# Mutating a minibinder against a mycobacterial Tox-REase-5 protein

The target is a Tox-REase-5 domain-containing protein from Mycobacterium.

Target sequence: MSERAAQYQTQITGHPARTEAYRVDGVDFDGFKDGALIEVKSYYSNLIENGQWKWFFSKQQNLIDQAKNQVRVAKGTPVRWVFAEAETMALMKKMFDDAGLEGMIGYVVVPPQ

Starting binder: SFEKFKREFREEFGNTSIEDYQKAHDDLQKMLDTGLADFPPDDDEDDGVDIYSNPEDIRAFMDFLKELIEEKKAQ

Predicted complex (target, then binder):
């Protein structure tokens, strides 16, 4: 994890990055805030071009699986994904909606400070 | 291992073009020069290879892309 990503995660969660995950049934979240389980996604724009993952990016299923596992273990607790970049949020939201997660994740863009 | 990564990459992307391989190479160089994506921990599922945030693996992948380009030129 880069220093700027760690700083962004700390901005969003209020806790030092690298110190702990909030774990539910073996699945990790970056935090818990305002009644929601928090996942933080910082700087992915180097892997995105024209609103699509670059063709050599092969972690789409890993991201989908992360989101699915989080929704599964949350058992109705809100799951909120917080993004540094609107472009990243738009692409991941579309990817997760297409994978059957529509309406199951809250998406928000919070610019880095 | 990186050998497993290369084998799987050839299975999925072995049929793309020299232009695609060259662009991927150049994009990876730009990532090294300007910044890297920040993946969740432990998403490195099978090979211990991280071409998105590990500079050594990025450089090895760039070298592999050059190999693929030369193979296509020889066909």
């Amino acid at each position: 994890m880069s220093e700027r990503a760690a700083q962004y995660q700390t901005q969003i969660t209020g806790h030092p990055a690298r110190t702990e995950a909030y774990r539910v049934d073996g699945v990790d979240f970056d935090g818990f805030k305002d009644g929601a389980l928090i996942e933080v996604k910082s700087y992915y724009s180097n892997l995105i071009e024209n609103g699509q993952w670059k063709w050599f990016f092969s972690k789409q299923q890993n991201l989908i699986d992360q989101a699915k596992n989080q929704v599964r273990v949350a058992k109705g607790t809100p799951v909120r994904w917080v993004f540094a970049e609107a472009e990243t949020m738009a692409l991941m939201k579309k990817m997760f909606d297409d994978a059957g997660l529509e309406g199951m994740i809250g998406y928000v863009v919070v610019p880095p400070q | 291992s990186f050998e497993k990564f290369k084998r799987e990459f050839r299975e999925e992307f072995g049929n793309t073009s020299i232009e695609d391989y060259q662009k991927a190479h150049d994009d990876l160089q730009k990532m090294l020069d300007t910044g890297l994506a920040d993946f969740p921990p432990d998403d490195d599922e099978d090979d211990g290879v991280d071409i998105y945030s590990n500079p050594e693996d990025i450089r090895a992948f760039m070298d592999f892309l050059k190999e693929l380009i030369e193979e296509k030129k020889a066909q």

All structures and changes in binding described here are computed predictions, not measurements.

## Step 1

The starting binder, our first template, receives methionine in place of Ala24, alanine in place of Met31, histidine in place of Leu36 and glycine in place of Asp44. It is predicted to bind far worse, with no reliable pose. In the template, Ala24 rests on target Trp55 and Phe56, and Met31 on target Asn46 and Leu47, so crowding at one site and a gap at the other are plausible. The template stays.

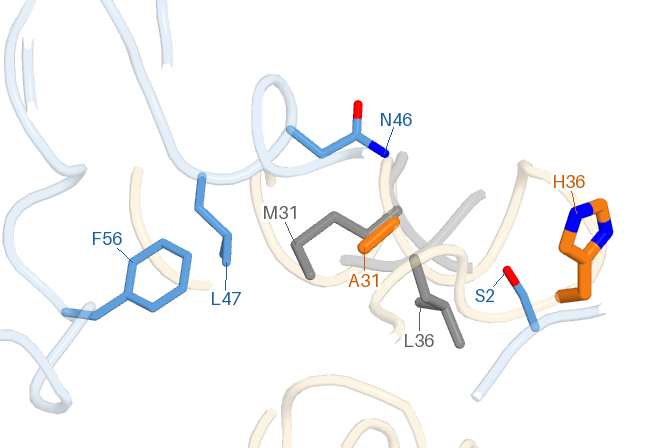
Histidine in place of Leu36 and alanine in place of Met31, overlaid on the earlier pose near target Asn46 and Leu47, with old side chains gray, new ones orange and target residues blue. Dashes in these pictures mark polar contacts in a single prediction; the text goes by what most predictions agree on, which may be fewer bonds.

## Step 2

With leucine in place of Asp20, isoleucine in place of Ala24 and asparagine in place of Asp38, the predicted effect is strongly negative. No trustworthy pose emerges. Branched isoleucine may crowd target Trp55 and Phe56, and neutralizing Asp38 may weaken its hydrogen bonds to target Ser2 and Ser42. Nothing is kept.

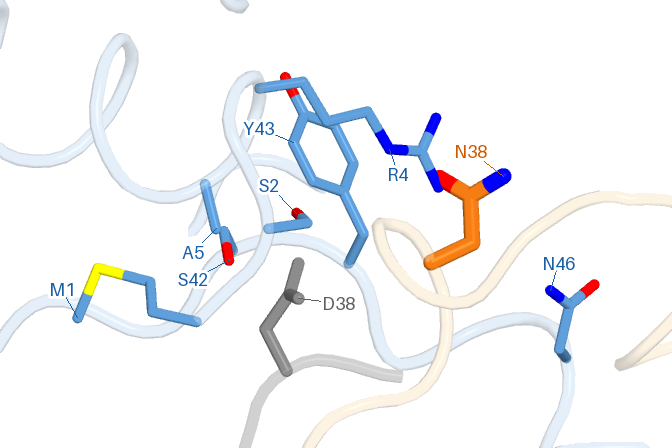
Asparagine in place of Asp38, overlaid on the earlier pose near target Ser2 and Ser42.

## Step 3

Aspartate in place of Asn15 and lysine in place of Thr16 give a design predicted to bind better, which becomes the template. Position 15 still makes no lasting contact. Lys16 lies against target Trp55 as threonine did, and its long, cationic side chain may suit the aromatic ring better. Elsewhere, binder Leu36 gains a backbone hydrogen bond to target Ser2.

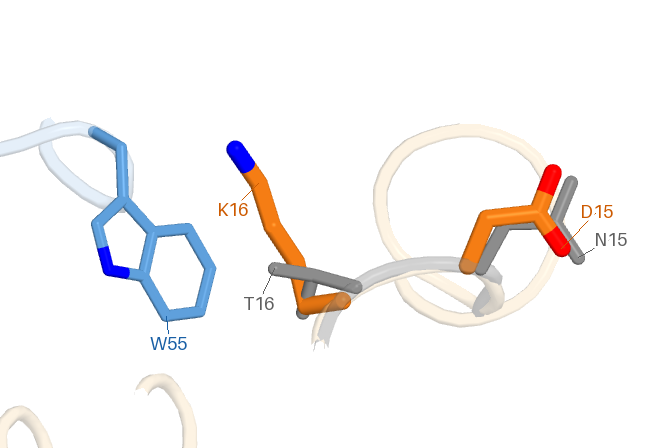
Lysine in place of Thr16 and aspartate in place of Asn15, with target Trp55 and the old binder overlaid on the new pose.

## Step 4

The binder's long loop takes proline in place of Leu36 and glutamate in place of each of Asp38, Phe39 and Pro41. The predicted effect is positive, and all four mutations enter the template. Asp38 touched target Met1 and Tyr44; Glu38 nestles against target Ala5, Lys41 and Tyr44 and hydrogen-bonds to Ser42 and Tyr43. The backbone bond at position 36 moves from target Ser2 to Arg4. This polar network may outweigh the loss of Phe39's broad hydrophobic contact around target Tyr44 and Phe57.

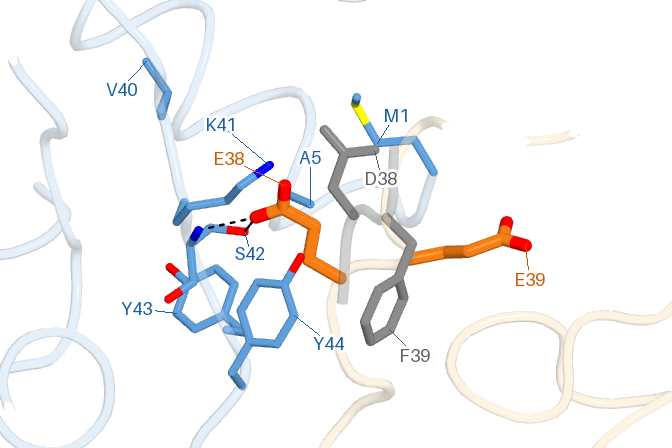
Glutamates in place of Asp38 and Phe39, near target Lys41, Ser42 and Tyr44.

## Step 5

A variant with leucine in place of Glu12, glutamate in place of Lys30, aspartate in place of Glu38 and leucine in place of Phe61 is predicted to bind worse and is dropped. The shorter Asp38 still bonds to target Ser42 but no longer reaches Ala5 or Lys41. Leu61 gives up phenylalanine's contact with target Phe56. Either loss could contribute.

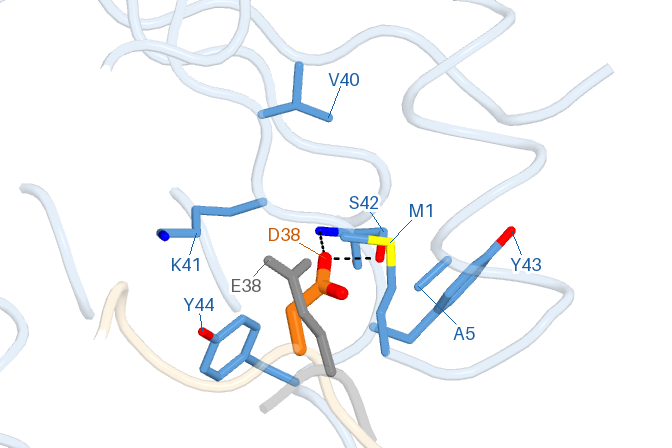
Aspartate in place of Glu38, near target Ala5, Lys41 and Ser42.

## Step 6

Tyrosine in place of Lys16 and arginine in place of Lys23 have a negative predicted effect, so both lysines stay. Tyr16 still meets target Trp55, but Arg23 loses the salt bridge to target Glu49, a possible cause. Conserving a charge need not conserve the geometry of an ion pair.

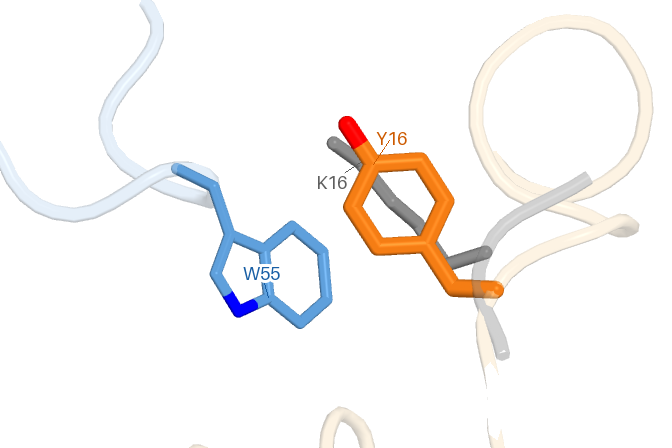
Tyrosine in place of Lys16, beside target Trp55.

## Step 7

This step puts arginine in place of both Phe9 and Asp27, and isoleucine in place of Gly35. The design is predicted to bind far worse, cannot be placed reliably, and is discarded. The mutations remove an aromatic partner of target Trp55 and the acid paired with target Lys54. Isoleucine may also distort the loop where Gly35's backbone bonds to target Arg4 and Asn46.

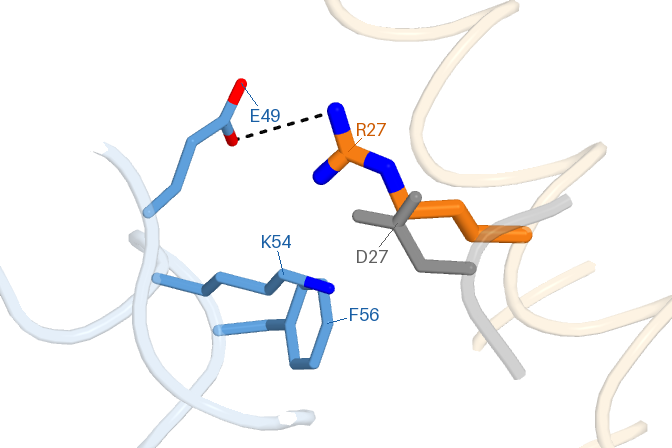
Arginine in place of Asp27, near target Glu49 and Lys54.

## Step 8

For glutamate in place of Lys23, leucine in place of Ala24 and glutamate in place of Asp42, the predicted effect is strongly negative. The salt bridge to target Glu49 becomes a presumably repulsive pairing of acids. Leu24 keeps alanine's partners, but binder Leu28 loses target Phe56, perhaps displaced by the added bulk. The template stands.

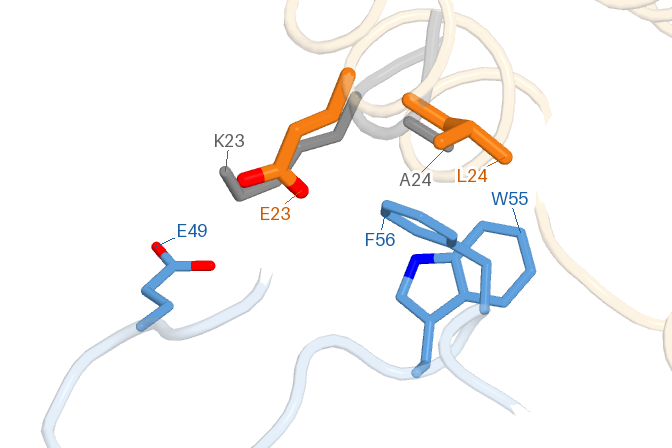
Leucine in place of Ala24 and glutamate in place of Lys23, near target Glu49, Trp55 and Phe56.

## Step 9

Next come alanine in place of Phe9, arginine in place of Glu39, threonine in place of Pro40 and tryptophan in place of Tyr52. The result is predicted to bind far worse and is set aside. Ala9 falls short of target Trp55, and position 40 trades target Lys59 for Leu63. Trp52 retains tyrosine's packing but not its hydrogen bonds to target Ser58, so both nonpolar and polar losses may matter.

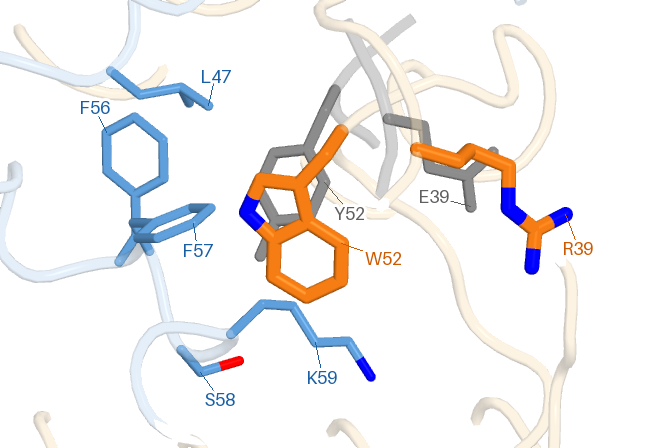
Tryptophan in place of Tyr52 and arginine in place of Glu39, with target Phe57, Ser58 and Lys59.

## Step 10

With glycine in place of Ala37, isoleucine in place of Asp43 and leucine in place of Lys66, the binder is predicted to bind better and becomes the template. Gly37 exchanges alanine's contact with target Leu47 for backbone hydrogen bonds to target Ser2, perhaps helped by glycine's flexibility. Ile43 settles against target Asn62, Asp65 and Gln66, where aspartate had no stable contact and might have been repelled. Binder position 66 remains outside the interface.

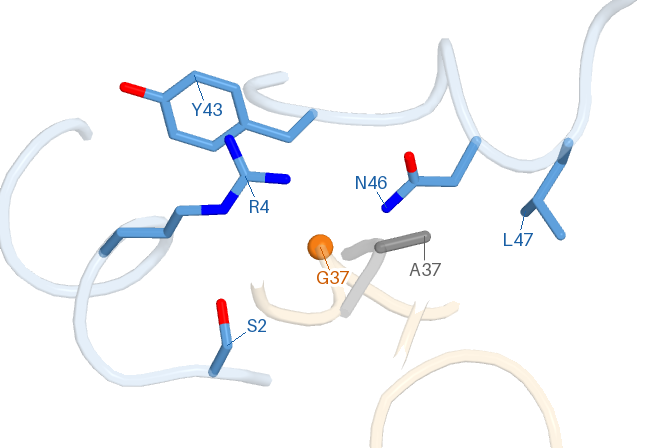
Glycine in place of Ala37, near target Ser2 and Leu47.

## Step 11

Serine in place of Met31, with tryptophan in place of both Gly35 and Pro40, has a strongly negative predicted effect. Pro40 sat among target Tyr44, Phe57, Lys59 and Leu63, whereas Trp40 finds no steady partner. The pose moves and binder residues 35 to 37 lose backbone bonds, suggesting that the loop cannot accommodate such large rings. The template is retained.

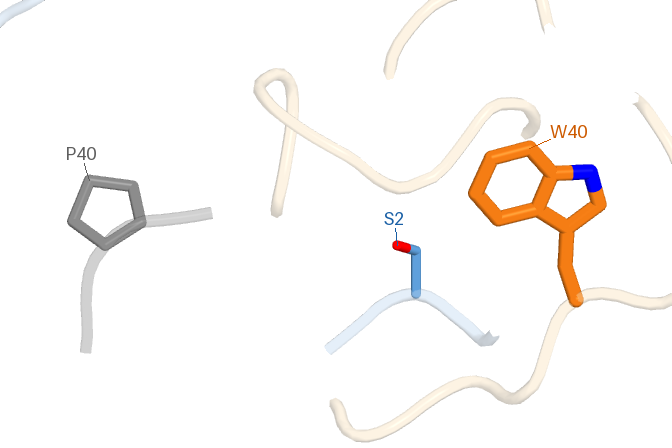
Tryptophan in place of Pro40, with target Ser2 and the old binder overlaid on the new pose.

## Step 12

The mutations are isoleucine in place of Asp20, tyrosine in place of Met31, threonine in place of Glu38 and glutamate in place of Pro40. This variant is predicted to bind far worse and is dropped. In a shifted pose, Thr38 lacks the salt bridge to target Lys41, and Glu40 leaves proline's largely nonpolar site, probably a poor home for an acid. Binder positions 16, 20 and 21 all lose target Trp55.

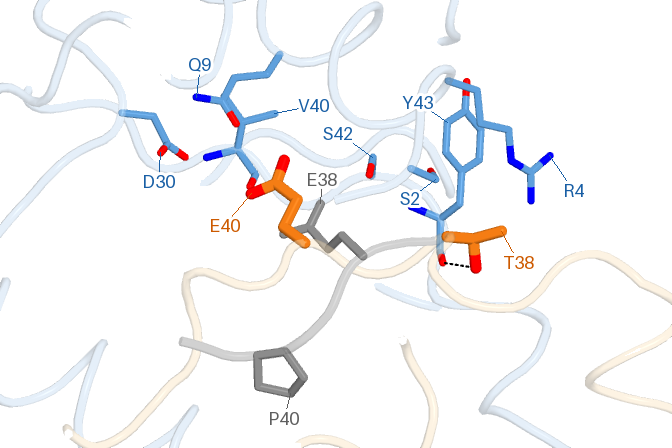
Threonine in place of Glu38 and glutamate in place of Pro40, near target Arg4, Ser42 and Tyr43.

## Step 13

Given valine in place of Lys16 and tryptophan in place of Phe61, the design is predicted to bind worse, and neither is kept. They still touch target Trp55 and Phe56, respectively. Binder Glu39 swaps target Met1 and Tyr44 for a salt bridge to Lys59, but the contacts offer no clear explanation.

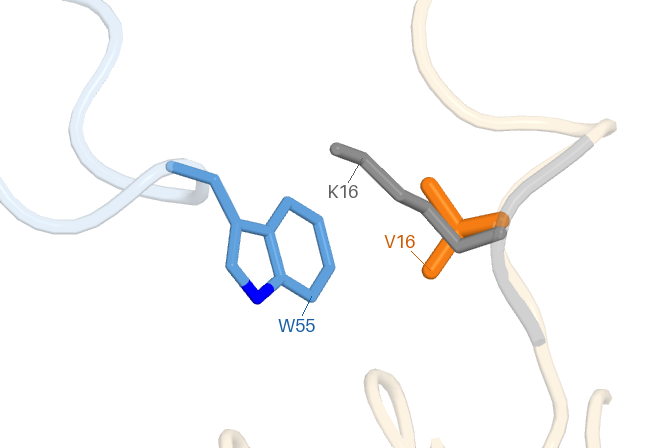
Valine in place of Lys16, beside target Trp55.

## Step 14

Aspartate in place of Glu12 and leucine in place of Glu39 produce a large negative predicted effect. Glu12 only grazed target Ser58, whereas Glu39 hydrogen-bonded to target Met1 and Tyr44. Leu39 merely leans on that tyrosine, and the pose shifts as neighboring bonds to target Ser2 and Arg4 break. The loop's contacts may depend on one another. The template stays.

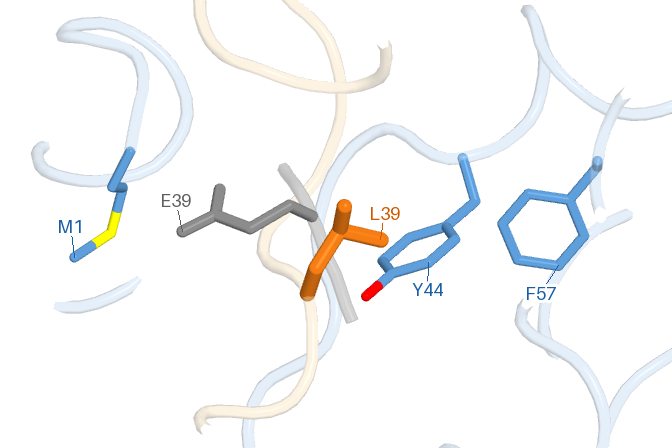
Leucine in place of Glu39, near target Met1 and Tyr44.

## Step 15

Here the binder carries aspartate in place of Met31, threonine in place of Gly35, leucine in place of Gly37 and phenylalanine in place of Pro40. It is predicted to bind far worse and is discarded. Asp31 still meets target Asn46, but the pose changes, both former glycines disengage, and Phe40 vacates proline's site. As in step 11, bulk appears to disrupt this loop.

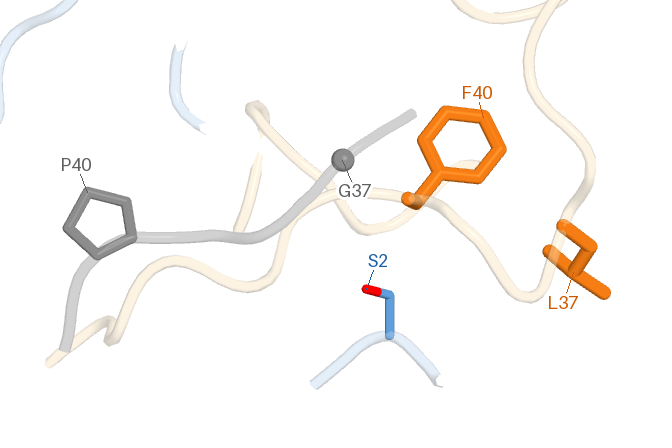
Phenylalanine in place of Pro40 and leucine in place of Gly37, with target Ser2 and the old binder overlaid on the new pose.

## Step 16

With lysine in place of Tyr21, aspartate in place of Glu38 and isoleucine in place of Tyr52, the predicted effect is strongly negative. Lys21 only brushes target Trp55, and Ile52 lacks the bond to target Ser58. As the binder moves, Asp38 leaves the network around target Ser42 and lands near the like-charged target Asp30. Several anchors seem to weaken together, and the template is unchanged.

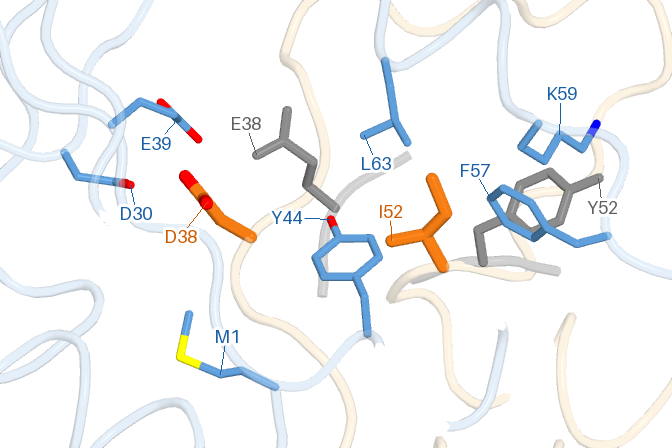
Aspartate in place of Glu38 and isoleucine in place of Tyr52, near target Asp30 and Phe57, with the old binder overlaid on the new pose.

## Step 17

Leucine in place of Ala24, arginine in place of both Glu41 and Ile43, and alanine in place of Phe61 yield a design predicted to bind worse. Arg41 abandons target Asn62 and Gln66 for salt bridges with target Asp30 and Glu39. These apparently fail to offset lost packing: Arg43 leaves the target helix, and binder positions 28 and 61 lose target Phe56. Nothing carries forward.

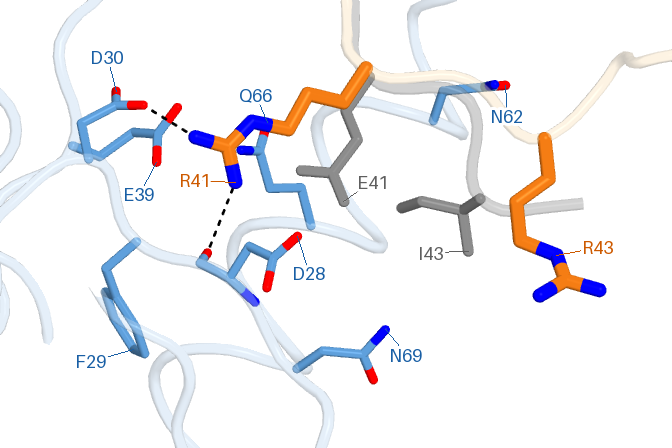
Arginines in place of Glu41 and Ile43, with target Asp30, Glu39, Asn62 and Gln66.

## Step 18

For serine in place of Met31 and alanine in place of Pro36, the predicted effect is negative, leaving the template as it is. Ser31 hardly reaches target Asn46, and positions 36 and 37 lose their backbone bonds to the target's N-terminal region. Proline's rigidity may help hold that loop shape.

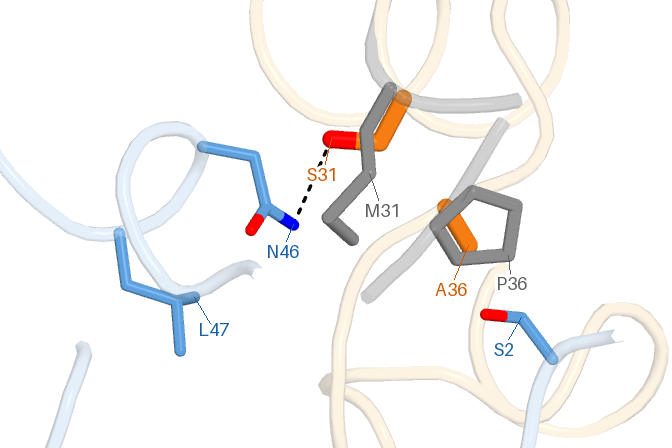
Alanine in place of Pro36 and serine in place of Met31, near target Ser2 and Asn46.

## Step 19

A design with alanine in place of Gly37, proline in place of Asp46 and phenylalanine in place of Tyr52 is predicted to bind worse and is not kept. The pose shifts, with Ala37 touching target Tyr43 and Tyr44 instead of bonding to Ser2. Phe52 preserves the ring's packing but, lacking a hydroxyl, loses the bond to target Ser58. Both polar losses may count; Asp46 had little contact to lose.

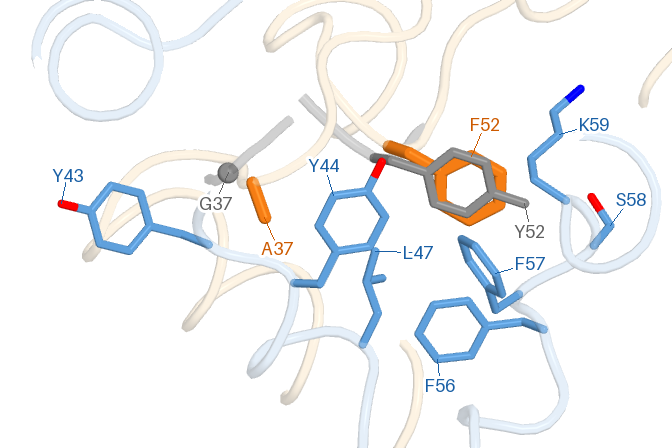
Phenylalanine in place of Tyr52 and alanine in place of Gly37, near target Tyr43, Tyr44 and Ser58.

## The resulting design

The best design combines the mutations of steps 3, 4 and 10. It is predicted to bind far better than the start, with a confidently modelled interface.

Final binder: SFEKFKREFREEFGDKSIEDYQKAHDDLQKMLDTGPGEEPEDIDEDDGVDIYSNPEDIRAFMDFLLELIEEKKAQ

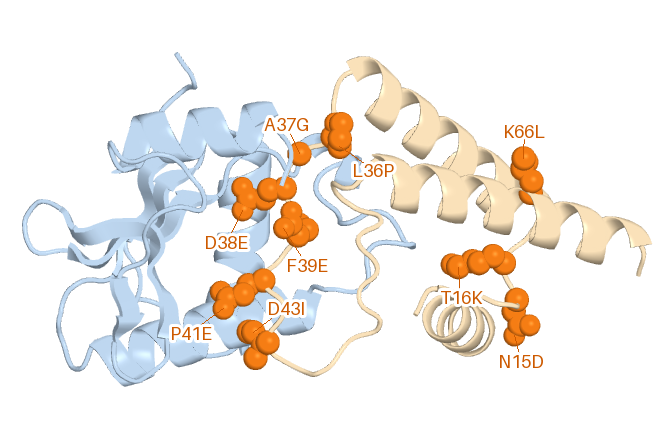
The final complex, with the target pale blue, the binder pale orange and side chains that differ from the start as orange spheres.

## What this target wants

Because mutations always come in groups, preferences at single positions are inferences. Around target Trp55 and Phe56, the predictions favor a largely hydrophobic cradle of binder Phe9, Phe13, Tyr21, Leu28 and Phe61, with a small Ala24 and a long Lys16. Alongside it, binder Lys23 and Asp27 complement target Glu49 and Lys54, and binder Met31 covers target Asn46.

In the binder's loop, they favor Gly35, Pro36 and Gly37 for backbone bonds to target Ser2 and Arg4, and hydrogen-bonding glutamates at 38, 39 and 41. Binder Pro40 fits beside target Tyr44 and Phe57, nonpolar Ile43 lies on the target helix, and Tyr52 supplies both ring packing and a bond to target Ser58.

The predictions disfavor designs that add bulk at binder positions 24, 35, 37 or 40, reverse the charge at 23 or 27, shorten Glu38, replace Tyr52, or strip aromatic rings from the cradle.